The starting design is a 91-residue minibinder that lays its first helix against a PadR family transcriptional regulator from Anaerolineales, with further contacts from its second helix.

Target sequence: MNIKGSLPLLLLHTLSLGPSHGYGIAKEIKRKSQGVLAFSEGTIYPMLHDLENQGLIAAFEEEVKGRTRRYYRLTNAGQKALEKEQQNWQQFTLGVNRVLGEAS

Starting design: SELEWYLFILKEFYDDFPDKLDDALEDGDDVEEVEEIVRNFFEDFESTFVRFLESVDPEDKEELERAYRKQYDKALEYLRKFLKKYDAANS

Predicted complex (target, then binder):
Amino acid sequence: MNIKGSLPLLLLHTLSLGPSHGYGIAKEIKRKSQGVLAFSEGTIYPMLHDLENQGLIAAFEEEVKGRTRRYYRLTNAGQKALEKEQQNWQQFTLGVNRVLGEAS
Amino acid sequence: SELEWYLFILKEFYDDFPDKLDDALEDGDDVEEVEEIVRNFFEDFESTFVRFLESVDPEDKEELERAYRKQYDKALEYLRKFLKKYDAANS
Repeated sequence: MNIKGSLPLLLLHTLSLGPSHGYGIAKEIKRKSQGVLAFSEGTIYPMLHDLENQGLIAAFEEEVKGRTRRYYRLTNAGQKALEKEQQNWQQFTLGVNRVLGEAS
Repeated sequence: SELEWYLFILKEFYDDFPDKLDDALEDGDDVEEVEEIVRNFFEDFESTFVRFLESVDPEDKEELERAYRKQYDKALEYLRKFLKKYDAANS
């Protein structure tokens, strides 16, 4: 799994903690990864579109500071996909660590 | 449609920009950090627009260009107002 391949997992996880927009998601990923993972909005928004088309997230609008902002939330299908992808990631990292001679 | 999706993303880029600048002011970012945020925003915005322009149907290119220019100009206007606030807060 390459770094771009992990982006759907990170988007779904971030949205499981609460609705957000693209910048908010990018900011939270960067904060939690202590700057290691920084994704541009140009990368994040197309992936959000793809996840929405798959029915894994849904959009809604909210007024913030007098502006209408589009937010995303995780759907029930999205929660199930997140759980599966978390399991896949855990198995992948375990396998990699075993090859590298590290404790899981 | 593909055009509608592209127009939507370009608007979201603009809508994110005030939040980025407000965070920079709140976080106490220095001039160099603010300049980097602004540079990265416009570079990402332009590169995204170029990708969309290359992909969209030929008859939709003019509308996409107009939308990009509109949001770009709004971002510049917000930036000018922000810089006045930033200078006042750091003078």

Along helix 1, binder Trp5, Phe8 and Ile9 rest on target His49, Arg70 and Tyr45, respectively, and a largely acidic stretch meets target Arg67, Arg69, Tyr23 and Lys27. From helix 2, binder Asp44 and Arg51 reach the target's Ser40–Gly42 segment.

All structures and effects on binding are computed, not measured. Each step mutates the parent, the best design so far, and its mutations are kept only if they score above it.

## Step 1

Problem: What does Lys11Arg/Phe13Gln do in helix 1?

Solution: The predicted effect is negative. Phe13 lies against target Glu41 and Gly42, whereas Gln13 reaches only Glu41, and binder Asp44 loses its hydrogen bonds to that segment. Arg11 gives up a glancing contact with target Thr68. The ring may help seat the binder, though the mutations are not separated.

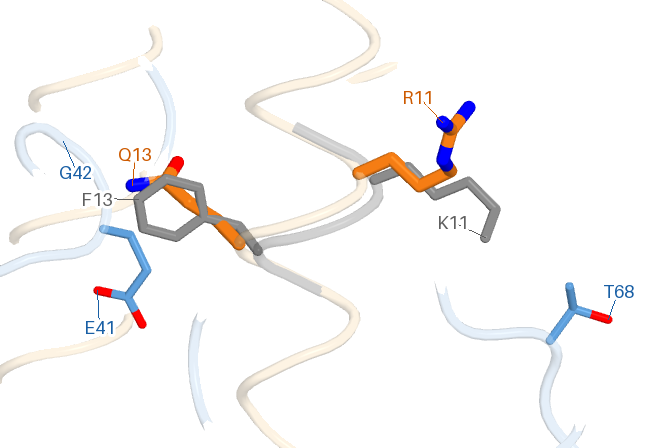
Lys11Arg/Phe13Gln, with old side chains gray, new ones orange, and target Glu41, Gly42 and Thr68 blue. Here and below, any dashes link polar atoms that lie close in one sampled model; the description keeps to bonds found in a majority of the models.

## Step 2

Problem: How does Asp16Pro/Asp22Glu fare?

Solution: It scores far below the parent. Asp16 hydrogen-bonds to target Tyr45 and the Tyr23 backbone and pairs with Arg69, while Asp22 only grazes target Lys65. The variant cannot be placed reliably; proline plausibly removes those bonds and distorts helix 1.

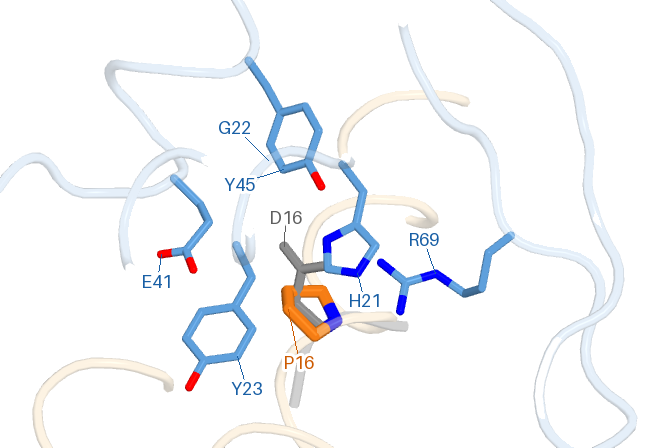
Asp16Pro laid onto the parent's pose, near target Tyr23, Tyr45 and Arg69.

## Step 3

Problem: What follows from Glu12Lys/Lys20Ile?

Solution: The pair is predicted to impair binding. Both positions keep their tyrosine contacts, but the salt bridges from Glu12 to target Arg69 and Lys20 to target Glu41 disappear. Binder Asp15 and Asp16 also lose their hold on Arg69, which Lys12 may repel.

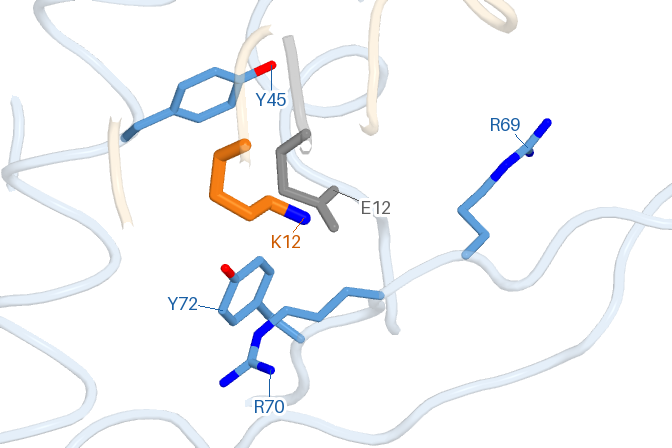
Glu12Lys beside target Tyr45, Arg69 and Arg70.

## Step 4

Problem: What happens when Asp23Glu/Asp44Glu lengthens two acids?

Solution: The variant scores below the parent. Glu23 retains the bonds to target Tyr23 and Lys27, but Glu44 loses those to target Ser40 and the Glu41 and Gly42 backbone. Binder Arg51 also releases Gly42. Position 44 therefore seems the more sensitive to length.

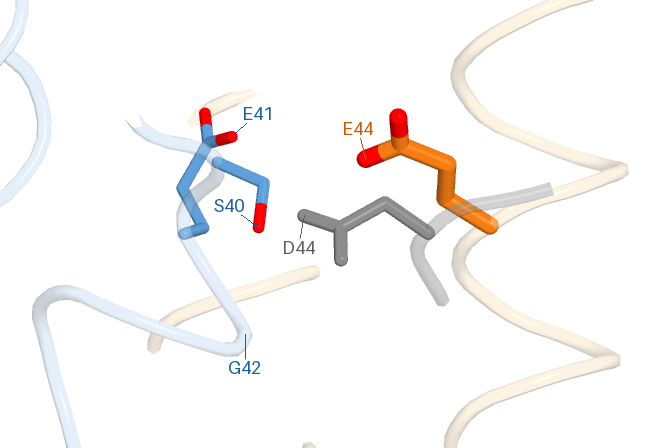
Asp44Glu beside target Ser40, Glu41 and Gly42.

## Step 5

Problem: How does Ile9Leu/Asp15Glu compare with the parent?

Solution: It scores about the same and is not kept. Leu9 rests on target Tyr45 as isoleucine does. Glu15 preserves the contacts with target Arg69 and adds a salt bridge to Arg67, without evident net benefit.

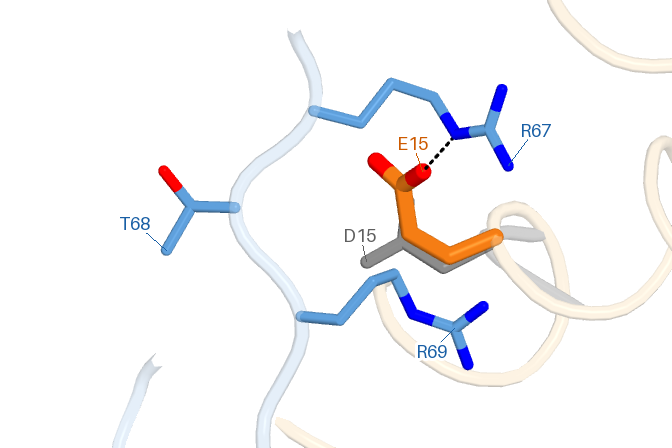
Asp15Glu beside target Arg67, Thr68 and Arg69.

## Step 6

Problem: What about Ile9Arg/Asp15Phe at the same positions?

Solution: The predicted effect is strongly negative. No dependable complex emerges, so explanations are tentative: arginine puts charge into the hydrophobic contact with target Tyr45, and phenylalanine removes a polar group beside target Arg69.

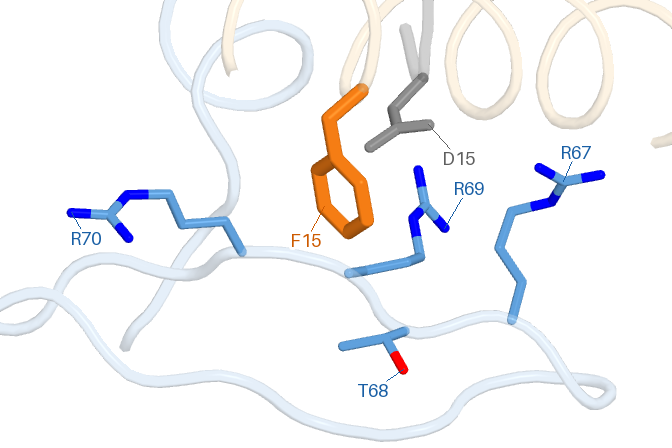
Asp15Phe with target Arg67, Thr68, Arg69 and Arg70.

## Step 7

Problem: What does Lys11Thr do alone?

Solution: The predicted effect is neutral, and the parent stays. Lys11 only brushes target Thr68 and threonine makes no lasting contact, suggesting that this touch contributes little.

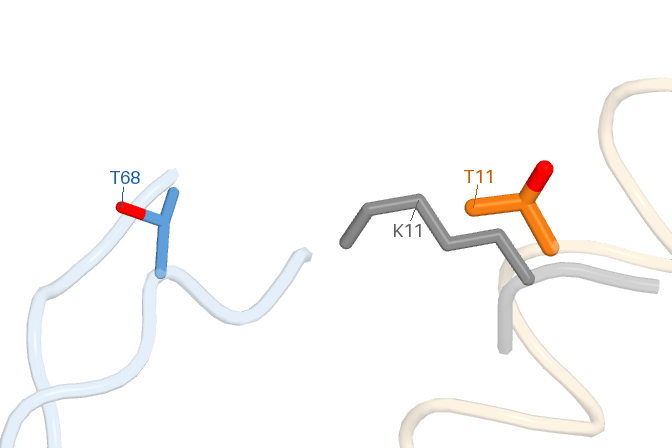
Lys11Thr near target Thr68.

## Step 8

Problem: How does Asp15Ser/Asp16Tyr fare?

Solution: It is predicted to impair binding severely. Two acids beside target Arg69 are gone, and the binder's placement becomes uncertain. Tyrosine may be too large for Asp16's site between target Tyr23 and Tyr45.

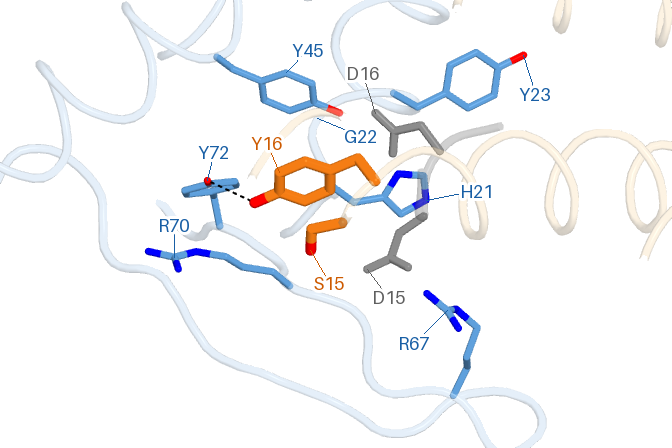
Asp15Ser/Asp16Tyr with target Tyr23, Tyr45, Arg67 and Arg70.

## Step 9

Problem: What does Phe41His do in helix 2?

Solution: It scores above the parent and is carried forward. Neither side chain touches the target consistently. Binder Thr48 gains a contact with target Gly42, but the contacts offer no direct explanation.

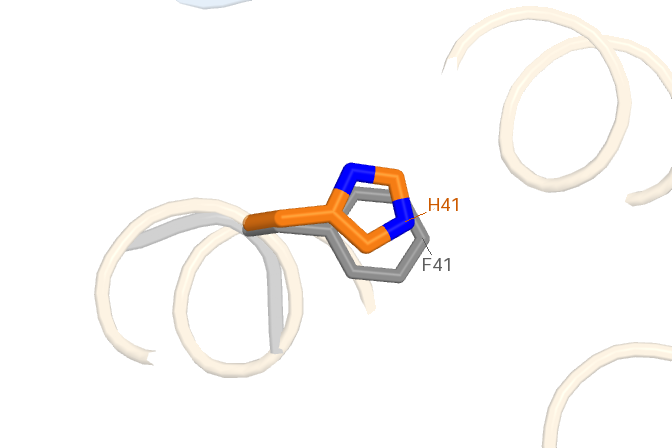
Phe41His, with no target residue near enough to draw.

## Step 10

Problem: What follows from Phe8Asp/Asp15Asn?

Solution: The predicted effect is positive, and both mutations join the parent. Asp8 replaces ring packing on target Arg70 with a salt bridge, despite nearby target Glu61. Asn15 trades a backbone hydrogen bond with target Arg69 for a bond to the Thr68 backbone, and lies against Arg67 and Arg69. Binder Glu2 gains a bond to target His49, while the Thr48 contact disappears. Either mutation could supply the benefit.

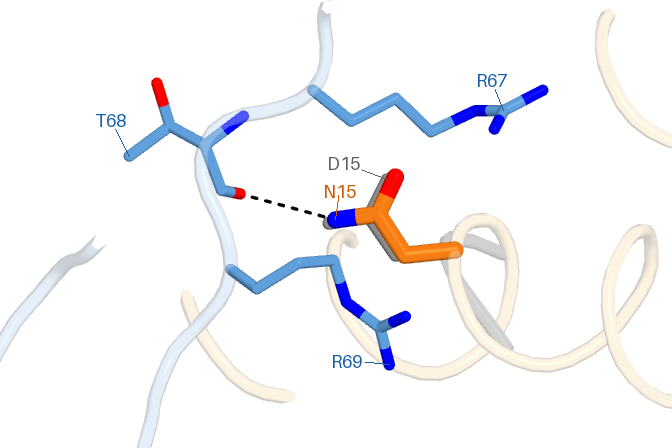
Asp15Asn beside target Arg67, Thr68 and Arg69.

## Step 11

Problem: How does Ile9Lys/Asp16Gly compare?

Solution: It scores far below the parent, with no trustworthy binding arrangement. Glycine removes the side chain linking target Tyr45 and Arg69 and may loosen the helix. Lys9, like Arg9 earlier, brings charge to a hydrophobic contact.

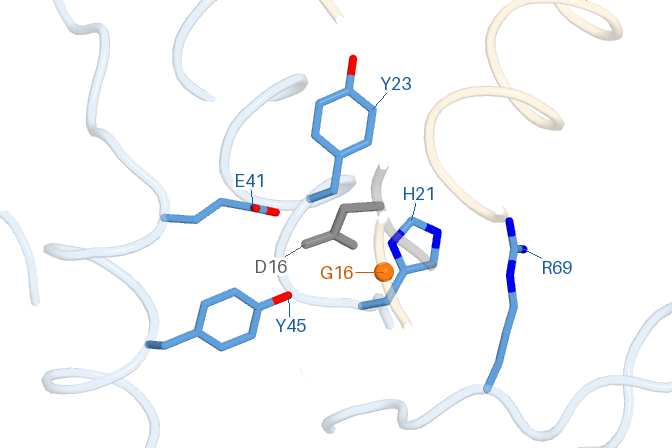
Asp16Gly with target Tyr23, Glu41, Tyr45 and Arg69.

## Step 12

Problem: What does Lys20Leu do alone?

Solution: It is predicted to impair binding. Leucine still lies against target Tyr23 but cannot pair with Glu41, and binder Phe13 slips off target Tyr45. This single mutation suggests that lysine's charge matters beyond its packing, consistent with step 3.

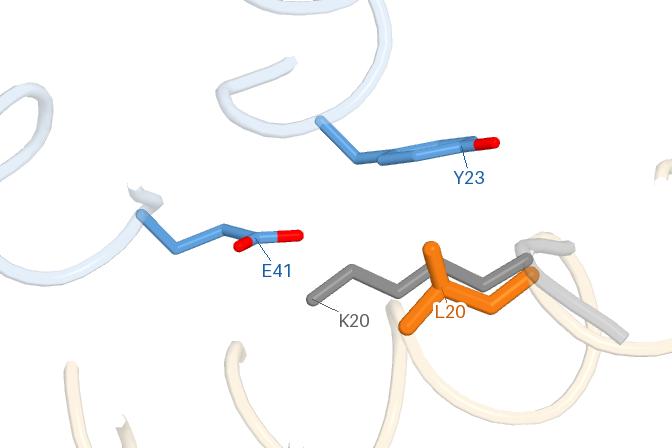
Lys20Leu beside target Tyr23 and Glu41.

## Step 13

Problem: What happens with Lys20Tyr/Asp44Gln?

Solution: The predicted effect is strongly negative. In the parent, Lys20 holds the side chain of target Glu41 and Asp44 holds its backbone. Disturbing both may explain why the variant has no reliable placement.

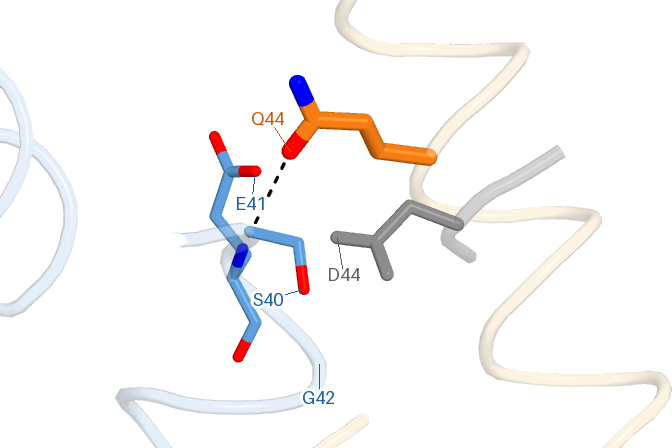
Asp44Gln with target Ser40, Glu41 and Gly42.

## Step 14

Problem: How does Trp5Tyr fare near the start of helix 1?

Solution: It scores below the parent. Trp5 spans target Tyr45, Pro46 and His49 and hydrogen-bonds to His49. Tyrosine bonds to the Tyr45 backbone but packs only against His49, so the smaller ring probably covers this patch less well.

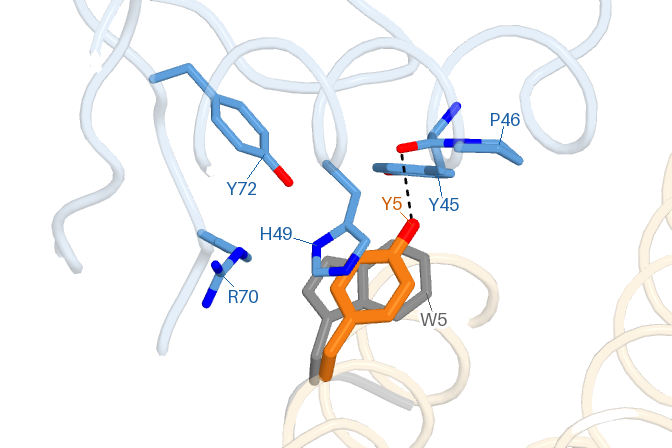
Trp5Tyr beside target Tyr45, Pro46 and His49.

## Step 15

Problem: What does Arg51Gln do in helix 2?

Solution: It scores roughly level with the parent and is not kept. The hydrogen bond to the backbone of target Gly42 is lost, so that bond appears dispensable.

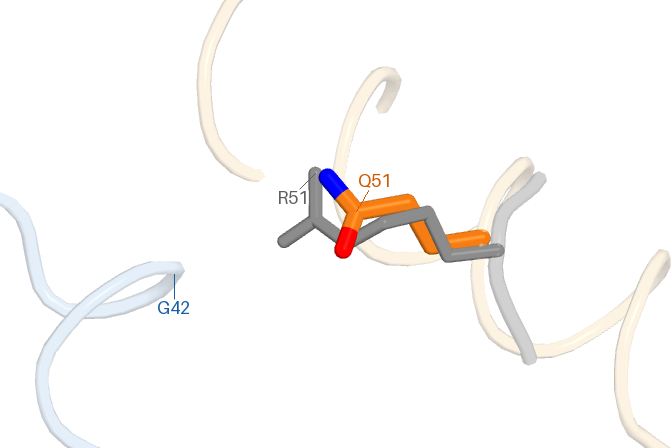
Arg51Gln near target Gly42.

## Step 16

Problem: What follows from Lys20His/Asp23Trp?

Solution: The pair is predicted to impair binding greatly. The parent's residues both touch target Tyr23 and form salt bridges to target Glu41 and Lys27, respectively. Two rings probably forfeit that pairing and crowd the site, although the modelled complex is too uncertain to confirm it.

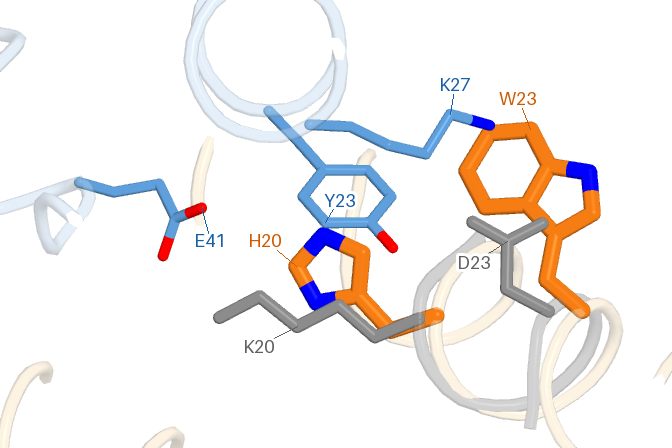
Lys20His/Asp23Trp laid onto the parent's pose, with target Tyr23, Lys27 and Glu41.

## Step 17

Problem: How does Asp16Asn/Pro18Ile fare?

Solution: It is predicted to improve binding, and both mutations are kept. Asn16 retains the contacts with target Tyr23 and Tyr45, exchanges the Arg69 salt bridge for a hydrogen bond, and bonds to target Glu41, where aspartate faced a like charge. Ile18 touches target Arg67 as proline does and may suit the helix better. Relieved repulsion and a steadier helix are both plausible, but neither is isolated.

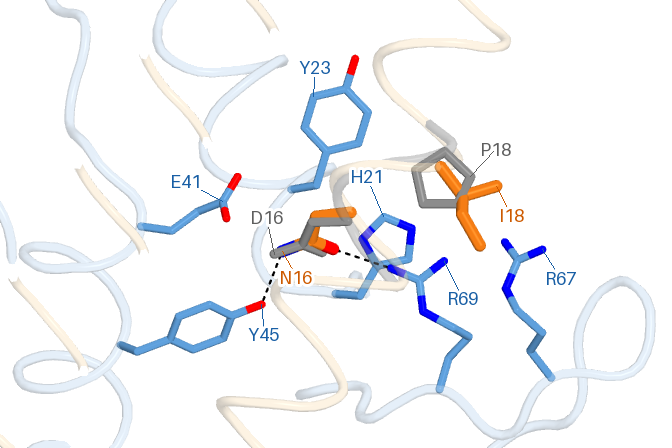
Asp16Asn/Pro18Ile with target Tyr23, Glu41, Tyr45, Arg67 and Arg69.

## What the target wants

The best design carries Phe8Asp/Asp15Asn/Asp16Asn/Pro18Ile/Phe41His. It scores far above the start, and its interface is predicted with confidence.

Final design: SELEWYLDILKEFYNNFIDKLDDALEDGDDVEEVEEIVRNHFEDFESTFVRFLESVDPEDKEELERAYRKQYDKALEYLRKFLKKYDAANS

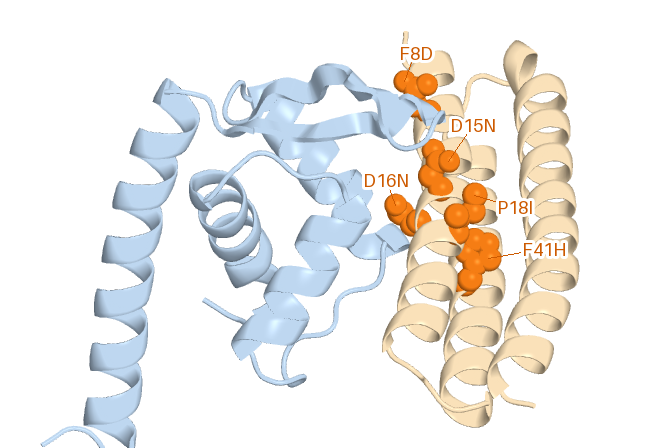
The final complex, with the target pale blue, the binder pale orange and side chains that differ from the start as orange spheres.

The predictions favor a compact, hydrogen-bonding side chain at binder position 16, amid target Tyr23, Glu41, Tyr45 and Arg69; the best design has asparagine there and at 15. Around it, they favor complementary charges: Lys20 for target Glu41, the best-isolated case, and acids at 8, 12, 19 and 23 for the target's arginines and Lys27. They also favor a broad ring at 5, an aliphatic residue at 9 against target Tyr45, and short Asp44 against the target backbone. Binder positions 11 and 51 appear more tolerant, and His41 helps without steady contact.

The predictions argue against shrinking Trp5 or removing Lys20's charge. On the evidence of paired mutations only, they also disfavor proline, glycine or tyrosine at 16, positive charge at 9 or 12, losing the ring at 13, bulky rings at 15 or 23, and a longer side chain at 44.